Tuning an antibody Fv against a Brevibacterium MGMT family protein

The starting design is an antibody Fv that sits against the N-terminal helix of an MGMT family protein from Brevibacterium and two neighbouring stretches of its chain. VH makes most of the contacts, with a little help from VL. All structures and binding effects described here are computed, and none has been measured.

The target, which may be one domain of the protein: MDELRAELVLRAAESVPAGRIAPYGMLGRITGTGARFVGRVMAVYGREVPWWRVTNAKGELPPELLTRAREKWHLEGIPLDPPSARIRRCLADEDELRCRWEPRITDIVGATDPVDAGDRTTTEGGP

The starting Fv: VH: EVQLVESGGGVVQPGGSLRLSCVASGFTSNARTLNWVRQAPGKGLEWVAFVGKYEKLIYYAESVRGRFTISRDDSKNTVFLQMDSLRPEDTAIYYCAKYQLISFYSPGGFYFAHWGQGTLVTVSS VL: QSALTQPASVSGSPGQSITISCTGTTSDVGGLKYVSWYQQHPGKAPKAIIFDVSKRPSGISNRFSGSKFGNTASLTISGLQAEDEADYYCAAPISSVSVLFGGGTKVTVL

Predicted starting complex, target first:
Amino acid sequence: MDELRAELVLRAAESVPAGRIAPYGMLGRITGTGARFVGRVMAVYGREVPWWRVTNAKGELPPELLTRAREKWHLEGIPLDPPSARIRRCLADEDELRCRWEPRITDIVGATDPVDAGDRTTTEGGP
Amino acid sequence: EVQLVESGGGVVQPGGSLRLSCVASGFTSNARTLNWVRQAPGKGLEWVAFVGKYEKLIYYAESVRGRFTISRDDSKNTVFLQMDSLRPEDTAIYYCAKYQLISFYSPGGFYFAHWGQGTLVTVSS
Amino acid sequence: QSALTQPASVSGSPGQSITISCTGTTSDVGGLKYVSWYQQHPGKAPKAIIFDVSKRPSGISNRFSGSKFGNTASLTISGLQAEDEADYYCAAPISSVSVLFGGGTKVTVL
Repeated sequence: MDELRAELVLRAAESVPAGRIAPYGMLGRITGTGARFVGRVMAVYGREVPWWRVTNAKGELPPELLTRAREKWHLEGIPLDPPSARIRRCLADEDELRCRWEPRITDIVGATDPVDAGDRTTTEGGP
Repeated sequence: EVQLVESGGGVVQPGGSLRLSCVASGFTSNARTLNWVRQAPGKGLEWVAFVGKYEKLIYYAESVRGRFTISRDDSKNTVFLQMDSLRPEDTAIYYCAKYQLISFYSPGGFYFAHWGQGTLVTVSS
Repeated sequence: QSALTQPASVSGSPGQSITISCTGTTSDVGGLKYVSWYQQHPGKAPKAIIFDVSKRPSGISNRFSGSKFGNTASLTISGLQAEDEADYYCAAPISSVSVLFGGGTKVTVL
């Protein structure tokens, strides 16, 4: 697994505000890693972050986590029981989440915008 | 802007211990990923250890596994390398060094963008 | 134990171009997919001069260029100057956090 990108994902998960949910796809877009990689990172390393705030697109978690997740959801006012009916009411705002995340990763991507490093490498091929 | 300052080097006998420190500045107060890289006298560079923010994200070179322990104090932006059971082949300048990703789109791509000045460890009988 | 293979030394006259090779040993090093180069003057820390095969960090002279063909990466120094006299190391990631360095090349400016 790419552990430096796993750090990026875990720090994005930590940036999700209490009472809000970020689907794997949202974190995947923010970190530039994709939803599948986010799911793998959460499965392997997720215990150290607010994992109950990170779900699939339907607001679902693995069944073995549901008892603990419901406790956390209750404490934070997250209405995911039943999950699919209510995820819209607690989705994190992707742009706000990106703004919370970017200052937290400067030790890996530098103090400048992470997009600047990528843009420099794609100047020839970029739109 | 990013500055890394090592300290704690010295002379020690085989089997002894030393603790190195690396103080980081010039980025967020959460300086959470760092490496140690060493260079034996007249020799090349060798990666030694990495510490990330999370407990499962700590890694060692095989040559030091079980003898060296990397840790951090985020309140002081400091990373430590505890070196136990030191051997003559551990004699080196120890640099702290910091990865930077080459881009979001290049899985497994990074380089050492920042280096400290180094601290000398001498293990002699 | 394994290192990327570099020549022990390379020399050139002021104003000339020199090239330092760096050869990988396996396909899991990716044919040096993410090779980086470091300059080290005597008594000083290493400094990154090339990353991602051919890209220069901010502040690095365009006299330094990098390339790759197959399992061999190359660092070229054009317009050789006395200040370029140093040791040069290539490096490549061999896992997500571990790095393999070359043995180093001493550049002498004649």

Residues are numbered sequentially along each chain, not by an antibody scheme. CDR-H2 lies along target E3, E7, R11 and E14 and reaches over to Y45 and E48. CDR-H3 covers target L4, R5, W101 and I108, CDR-H1 meets target T106 and D107, and CDR-L3 touches the N-terminus. Each mutant is made from the current lead, the best design so far, and compared with it.

The first mutant combines VH Y54→V, VH Y99→I and VL K55→Y, and the modelled interface deteriorates. VH Y54 in CDR-H2 packs against target E7, L10, R11, E14, E48 and V49, and hydrogen bonds to E14 and the R11 backbone. VH Y99 in CDR-H3 rests on target L4, while VL K55 in CDR-L2 has no stable contact. The mutant cannot be placed reliably. Valine lacks tyrosine's reach and hydroxyl, which makes VH position 54 a suspect, but the three effects cannot be separated.

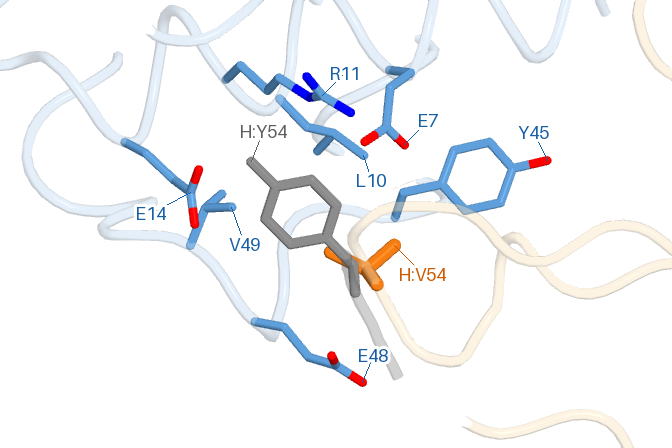
VH Y54→V among target E7, L10, R11, E14, Y45, E48 and V49, with the old side chain gray, the new one orange and target residues blue. Dashes in these pictures mark polar contacts in a single prediction; only those that persist from model to model count as bonds in the text.

With VL K55→G alone, the modelled interface deteriorates. Neither lysine nor glycine touches the target consistently, so the contacts do not explain the loss. Glycine may loosen CDR-L2, but that is conjecture.

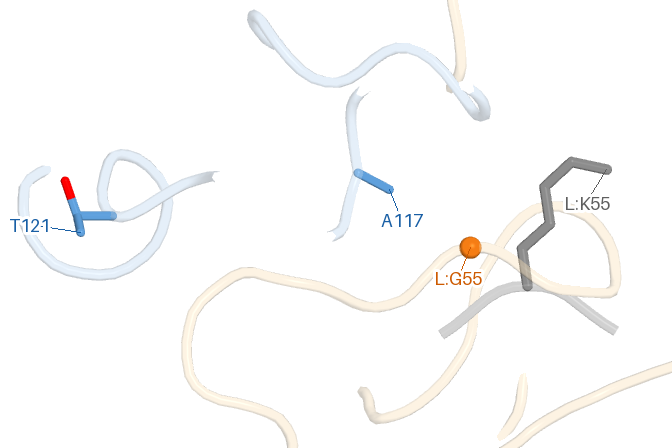
VL K55→G with target A117 and T121.

VH L57→Y makes the modelled interface deteriorate sharply. This CDR-H2 leucine packs between target E3, E7 and Y45, and no dependable pose emerges once it is replaced. The space probably suits a compact aliphatic side chain better than a longer, rigid ring.

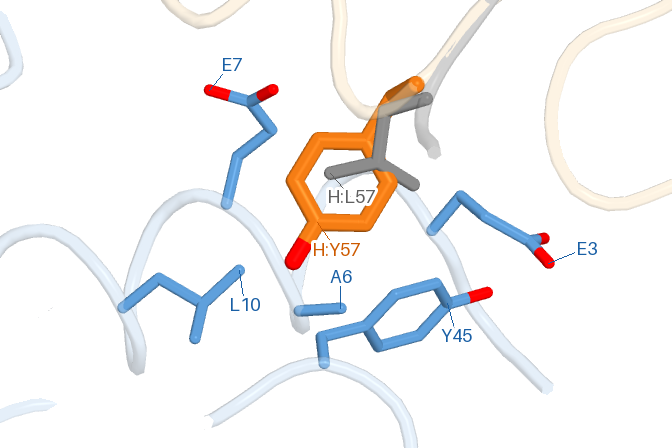
VH L57→Y laid onto the earlier design's pose, with target E3, A6, E7, L10 and Y45.

When VH Y59→R is introduced, the modelled interface improves. The CDR-H2 tyrosine packs on target E3 and hydrogen bonds to it. Arginine keeps the packing, forms a salt bridge with E3 and adds a hydrogen bond to target Y45, while nearby VH L57 gains contact with target A6. Offering a positive charge to a glutamate is the likely benefit. This mutant becomes the current lead.

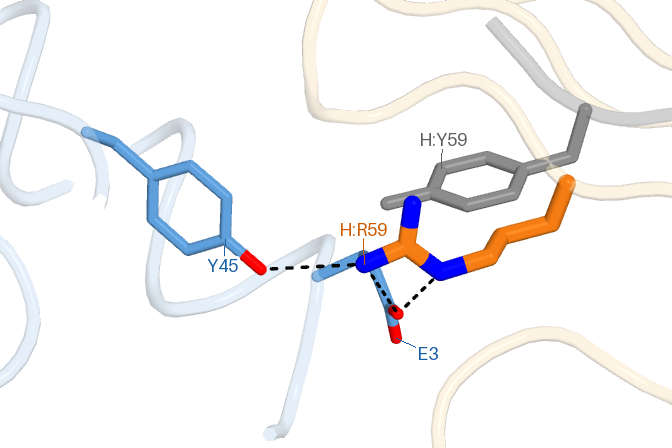
VH Y59→R with target E3 and Y45.

After VH F50→V, the modelled interface is essentially unchanged. The CDR-H2 phenylalanine lies against target L4, whereas the shorter valine makes no lasting contact. The ring may be dispensable, although the Fv also adopts a different pose, which blurs the comparison. The current lead keeps VH F50.

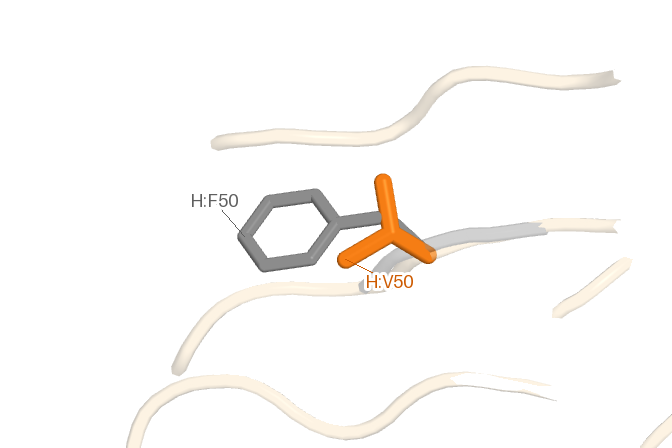
VH F50→V with the old binder laid onto the new pose and no target residue close enough to draw.

Pairing VH T28→E with VH Y54→L causes the modelled interface to deteriorate severely. VH T28 in CDR-H1 hydrogen bonds to target T106, and the mutant has no trustworthy pose in which to see what replaces that bond. Glutamate could be repelled by target D107, and leucine cannot make the side-chain hydrogen bonds of VH Y54. Either mutation, or both, could be responsible.

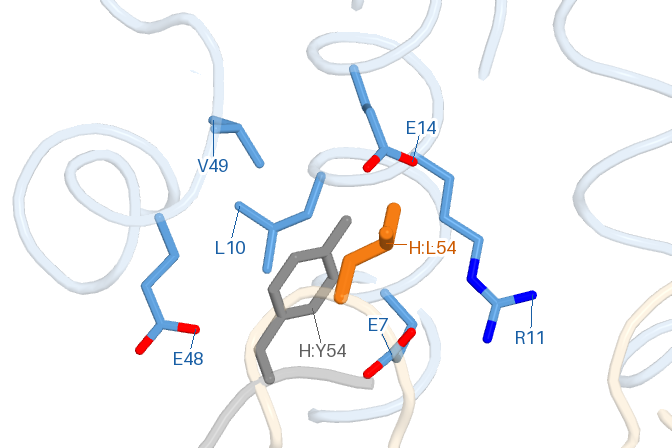
VH Y54→L with target E7, L10, R11, E14, E48 and V49.

The next mutant carries VH F104→K, VH Y105→K and VH P107→S, all in CDR-H3, and the modelled interface improves. In the current lead, VH F104 packs on target W101. Lysine retains that contact and extends it to target L8 and V109. VH Y105 has no stable contact, and its replacement only grazes target R5 and G32. VH P107 brushes target D2 and R5, while serine hydrogen bonds to D2. Elsewhere, VH T33 loses its backbone hydrogen bond to target D107.

Lysine's hydrocarbon stem can pack while its charged tip stays exposed, and added positive charge plausibly suits this acidic surface. No one mutation can take the credit, and all three pass into the current lead.

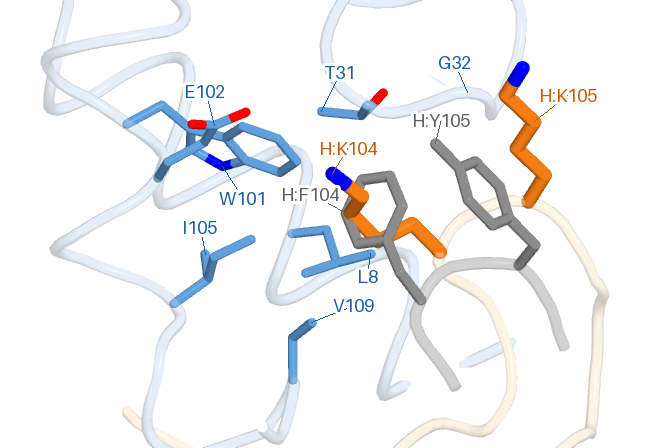
VH F104→K and VH Y105→K with target L8, T31, G32, W101, E102, I105 and V109.

With VH K56→E, the modelled interface deteriorates greatly. This CDR-H2 lysine packs on target Y45, hydrogen bonds to the target V44 backbone and uses its own backbone to bond to target E48. It also lies near target R47, so reversing its charge might seem helpful, yet the mutant yields no reliable pose. A likely reason is that glutamate cannot donate a side-chain hydrogen bond and brings negative charge close to target E48, which already faces VH E55.

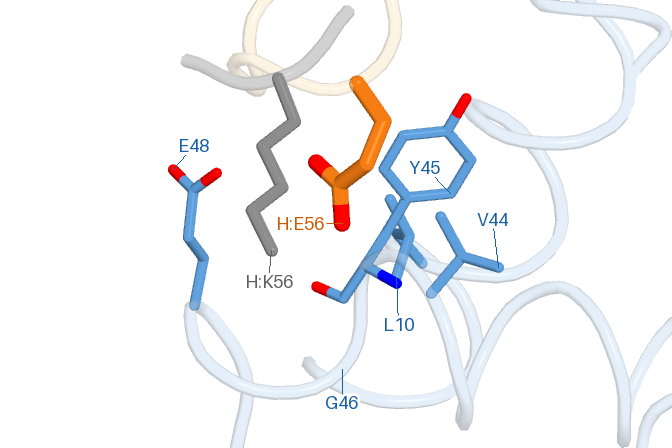
VH K56→E laid onto the earlier design's pose, with target L10, V44, Y45, G46 and E48.

The modelled interface holds about level with VH S29→D. In the current lead, this CDR-H1 serine hydrogen bonds to target T106. Aspartate gives up that bond and only skims target P103, and VH F27 stops packing on target D107. These peripheral contacts appear to contribute little. The mutation is not kept.

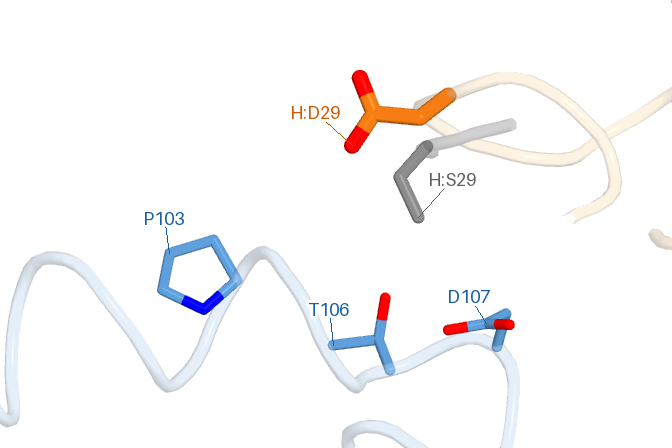
VH S29→D with target P103, T106 and D107.

For VH Y54→G, the modelled interface deteriorates drastically. Glycine removes the whole side chain that spans from the target's N-terminal helix to E48 and V49, and no convincing pose remains. Because this mutation comes alone, it shows that the modelled complex depends on this position, which the earlier combinations could only suggest.

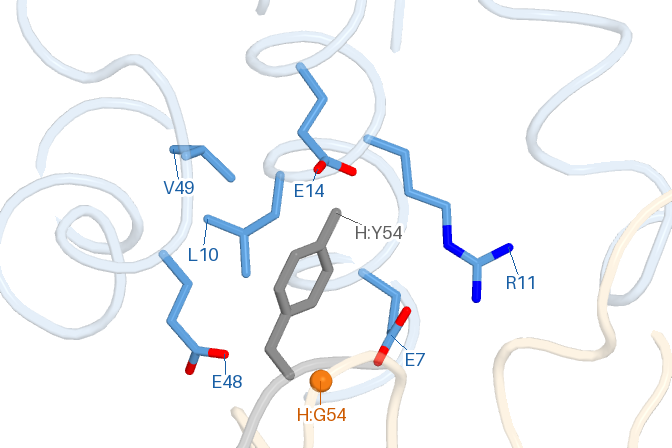
VH Y54→G laid onto the earlier design's pose, with target E7, L10, R11, E14, E48 and V49.

Together, VH T33→S, VH G52→S and VH F110→W make the modelled interface deteriorate steeply. VH T33 in CDR-H1 packs on target E7 and I108, VH G52 in CDR-H2 just reaches target E7, and VH F110 in CDR-H3 packs on target L4. The mutant's placement is too uncertain to read new contacts. Losing threonine's methyl group could leave a gap, and the other two mutations add bulk where room may be scarce, but the cause is unresolved.

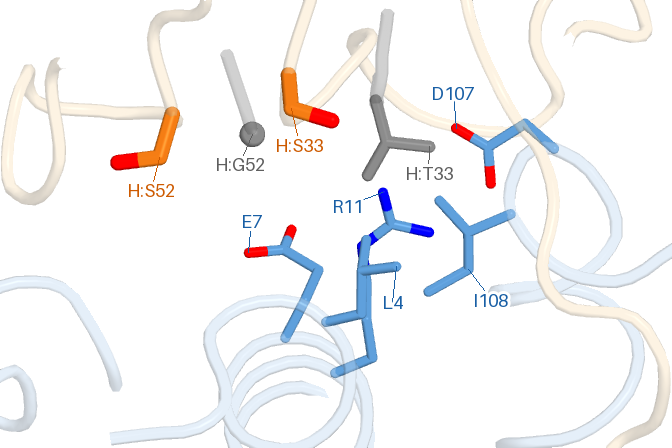
VH T33→S and VH G52→S with target L4, E7, R11, D107 and I108.

VH Y54→R is tried next, and the modelled interface deteriorates by a wide margin. Arginine forms salt bridges with target E7, E14 and E48 and packs on L10 and E48. However, it lacks tyrosine's packing on target E7, R11, E14 and V49, and puts a like charge beside R11. The pose shifts: VH Q100 gains packing on target I108, but VH T33 leaves target E7 and I108, and VH K53 loses its backbone bond to E7. Taken with the other replacements, this suggests that the site needs the shape and hydroxyl of tyrosine, for which salt bridges do not compensate.

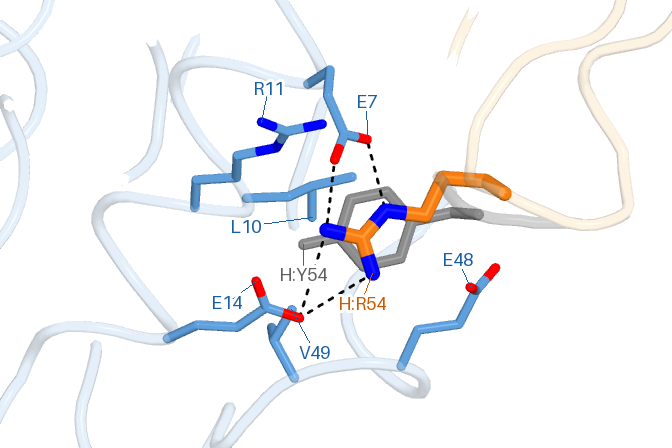
VH Y54→R with target E7, L10, R11, E14, E48 and V49.

With VH Y99→I on its own, the modelled interface improves. Both residues pack on target L4, and the contact changes appear in CDR-H1. VH T28 and VH S29 gain backbone hydrogen bonds to target T106, and VH S29 packs on target R104. Meanwhile, VH R32 loses its packing on target R11 and its backbone bond to D107, and VH T33 comes away from target E7.

The smaller, branched side chain may let the loops settle better around target L4, though the contacts give no clear explanation. The same mutation was in the first mutant, where its companions or the different background may have masked its benefit. It now joins the current lead.

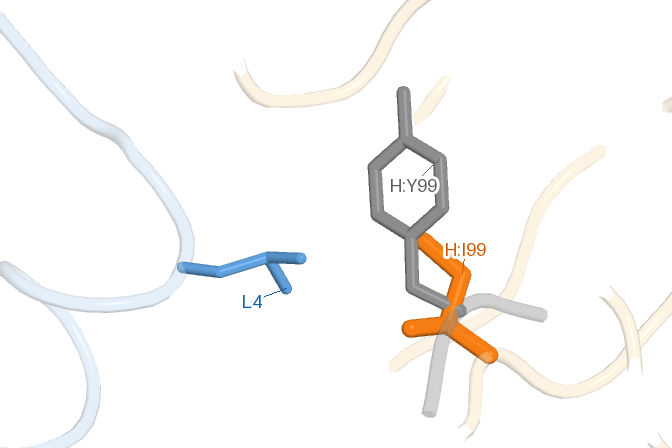
VH Y99→I with target L4.

When VH R32→Y is combined with VL V97→P, the modelled interface improves. In CDR-H1, arginine only grazes target D107, while tyrosine lightly touches target E7, R11, D107 and I108. In CDR-L3, proline packs on target E3 and L4, as valine does. The pose shifts, so that VH K56 packs on target E48, VH K98 hydrogen bonds to the target D107 backbone and VH Q100 packs on target I108. VH F27 and VH T28 lose their contacts with target D107 and T106.

Removing a positive charge near target R11 or stiffening CDR-L3 could favor this seating, but their contributions are not separated. Both mutations are carried forward.

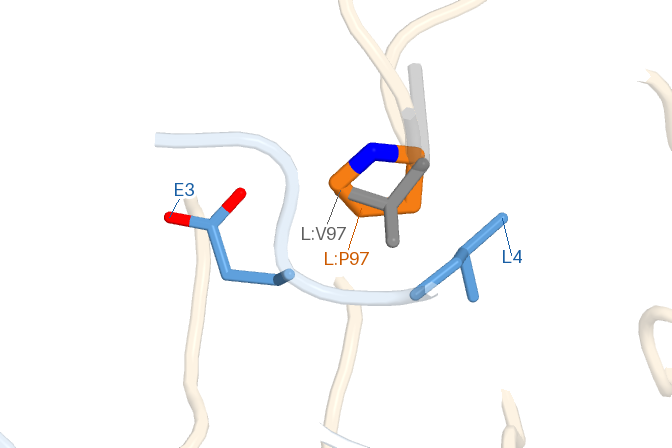
VL V97→P with the old binder laid onto the new pose, beside target E3 and L4.

This lead is the best design overall, with a confidently modelled interface that is predicted to be far better than the starting one. It carries VH R32→Y, Y59→R, Y99→I, F104→K, Y105→K and P107→S, plus VL V97→P. In its model, VH K104 also forms a salt bridge with target E102, and the hydrogen bond from VH S107 goes to target R5.

The final Fv: VH: EVQLVESGGGVVQPGGSLRLSCVASGFTSNAYTLNWVRQAPGKGLEWVAFVGKYEKLIRYAESVRGRFTISRDDSKNTVFLQMDSLRPEDTAIYYCAKIQLISKKSSGGFYFAHWGQGTLVTVSS VL: QSALTQPASVSGSPGQSITISCTGTTSDVGGLKYVSWYQQHPGKAPKAIIFDVSKRPSGISNRFSGSKFGNTASLTISGLQAEDEADYYCAAPISSPSVLFGGGTKVTVL

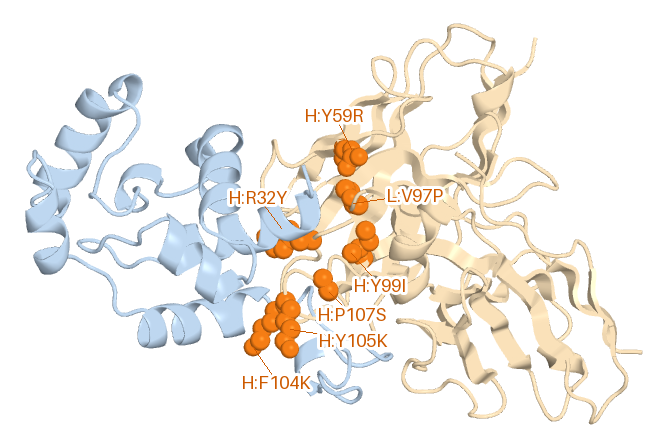
The whole final complex, with the target pale blue, the binder pale orange and side chains that differ from the start as orange spheres.

Against this target, the predictions favor a CDR-H2 built around tyrosine at VH 54, lying across the surface formed by target E7, L10, R11, E14, E48 and V49. Beside it they favor lysine at VH 56, a compact leucine at VH 57 and arginine at VH 59 to pair with target E3. Target L4 is covered by nonpolar side chains, including VH I99, VH L101, VH F110 and VL P97, and isoleucine is preferred to tyrosine at VH 99. VH L101, itself never varied, also packs on target L8, I108 and V109, while a lysine at VH 104 fits against target W101 and E102.

The predictions argue against shrinking VH 54 or making it arginine, placing an acid at VH 56, enlarging VH 57 to tyrosine, or putting glycine at VL 55. CDR-H1 contacts with target T106 seem expendable. Positive charge appears useful where it meets an acidic target residue while preserving the packing already there.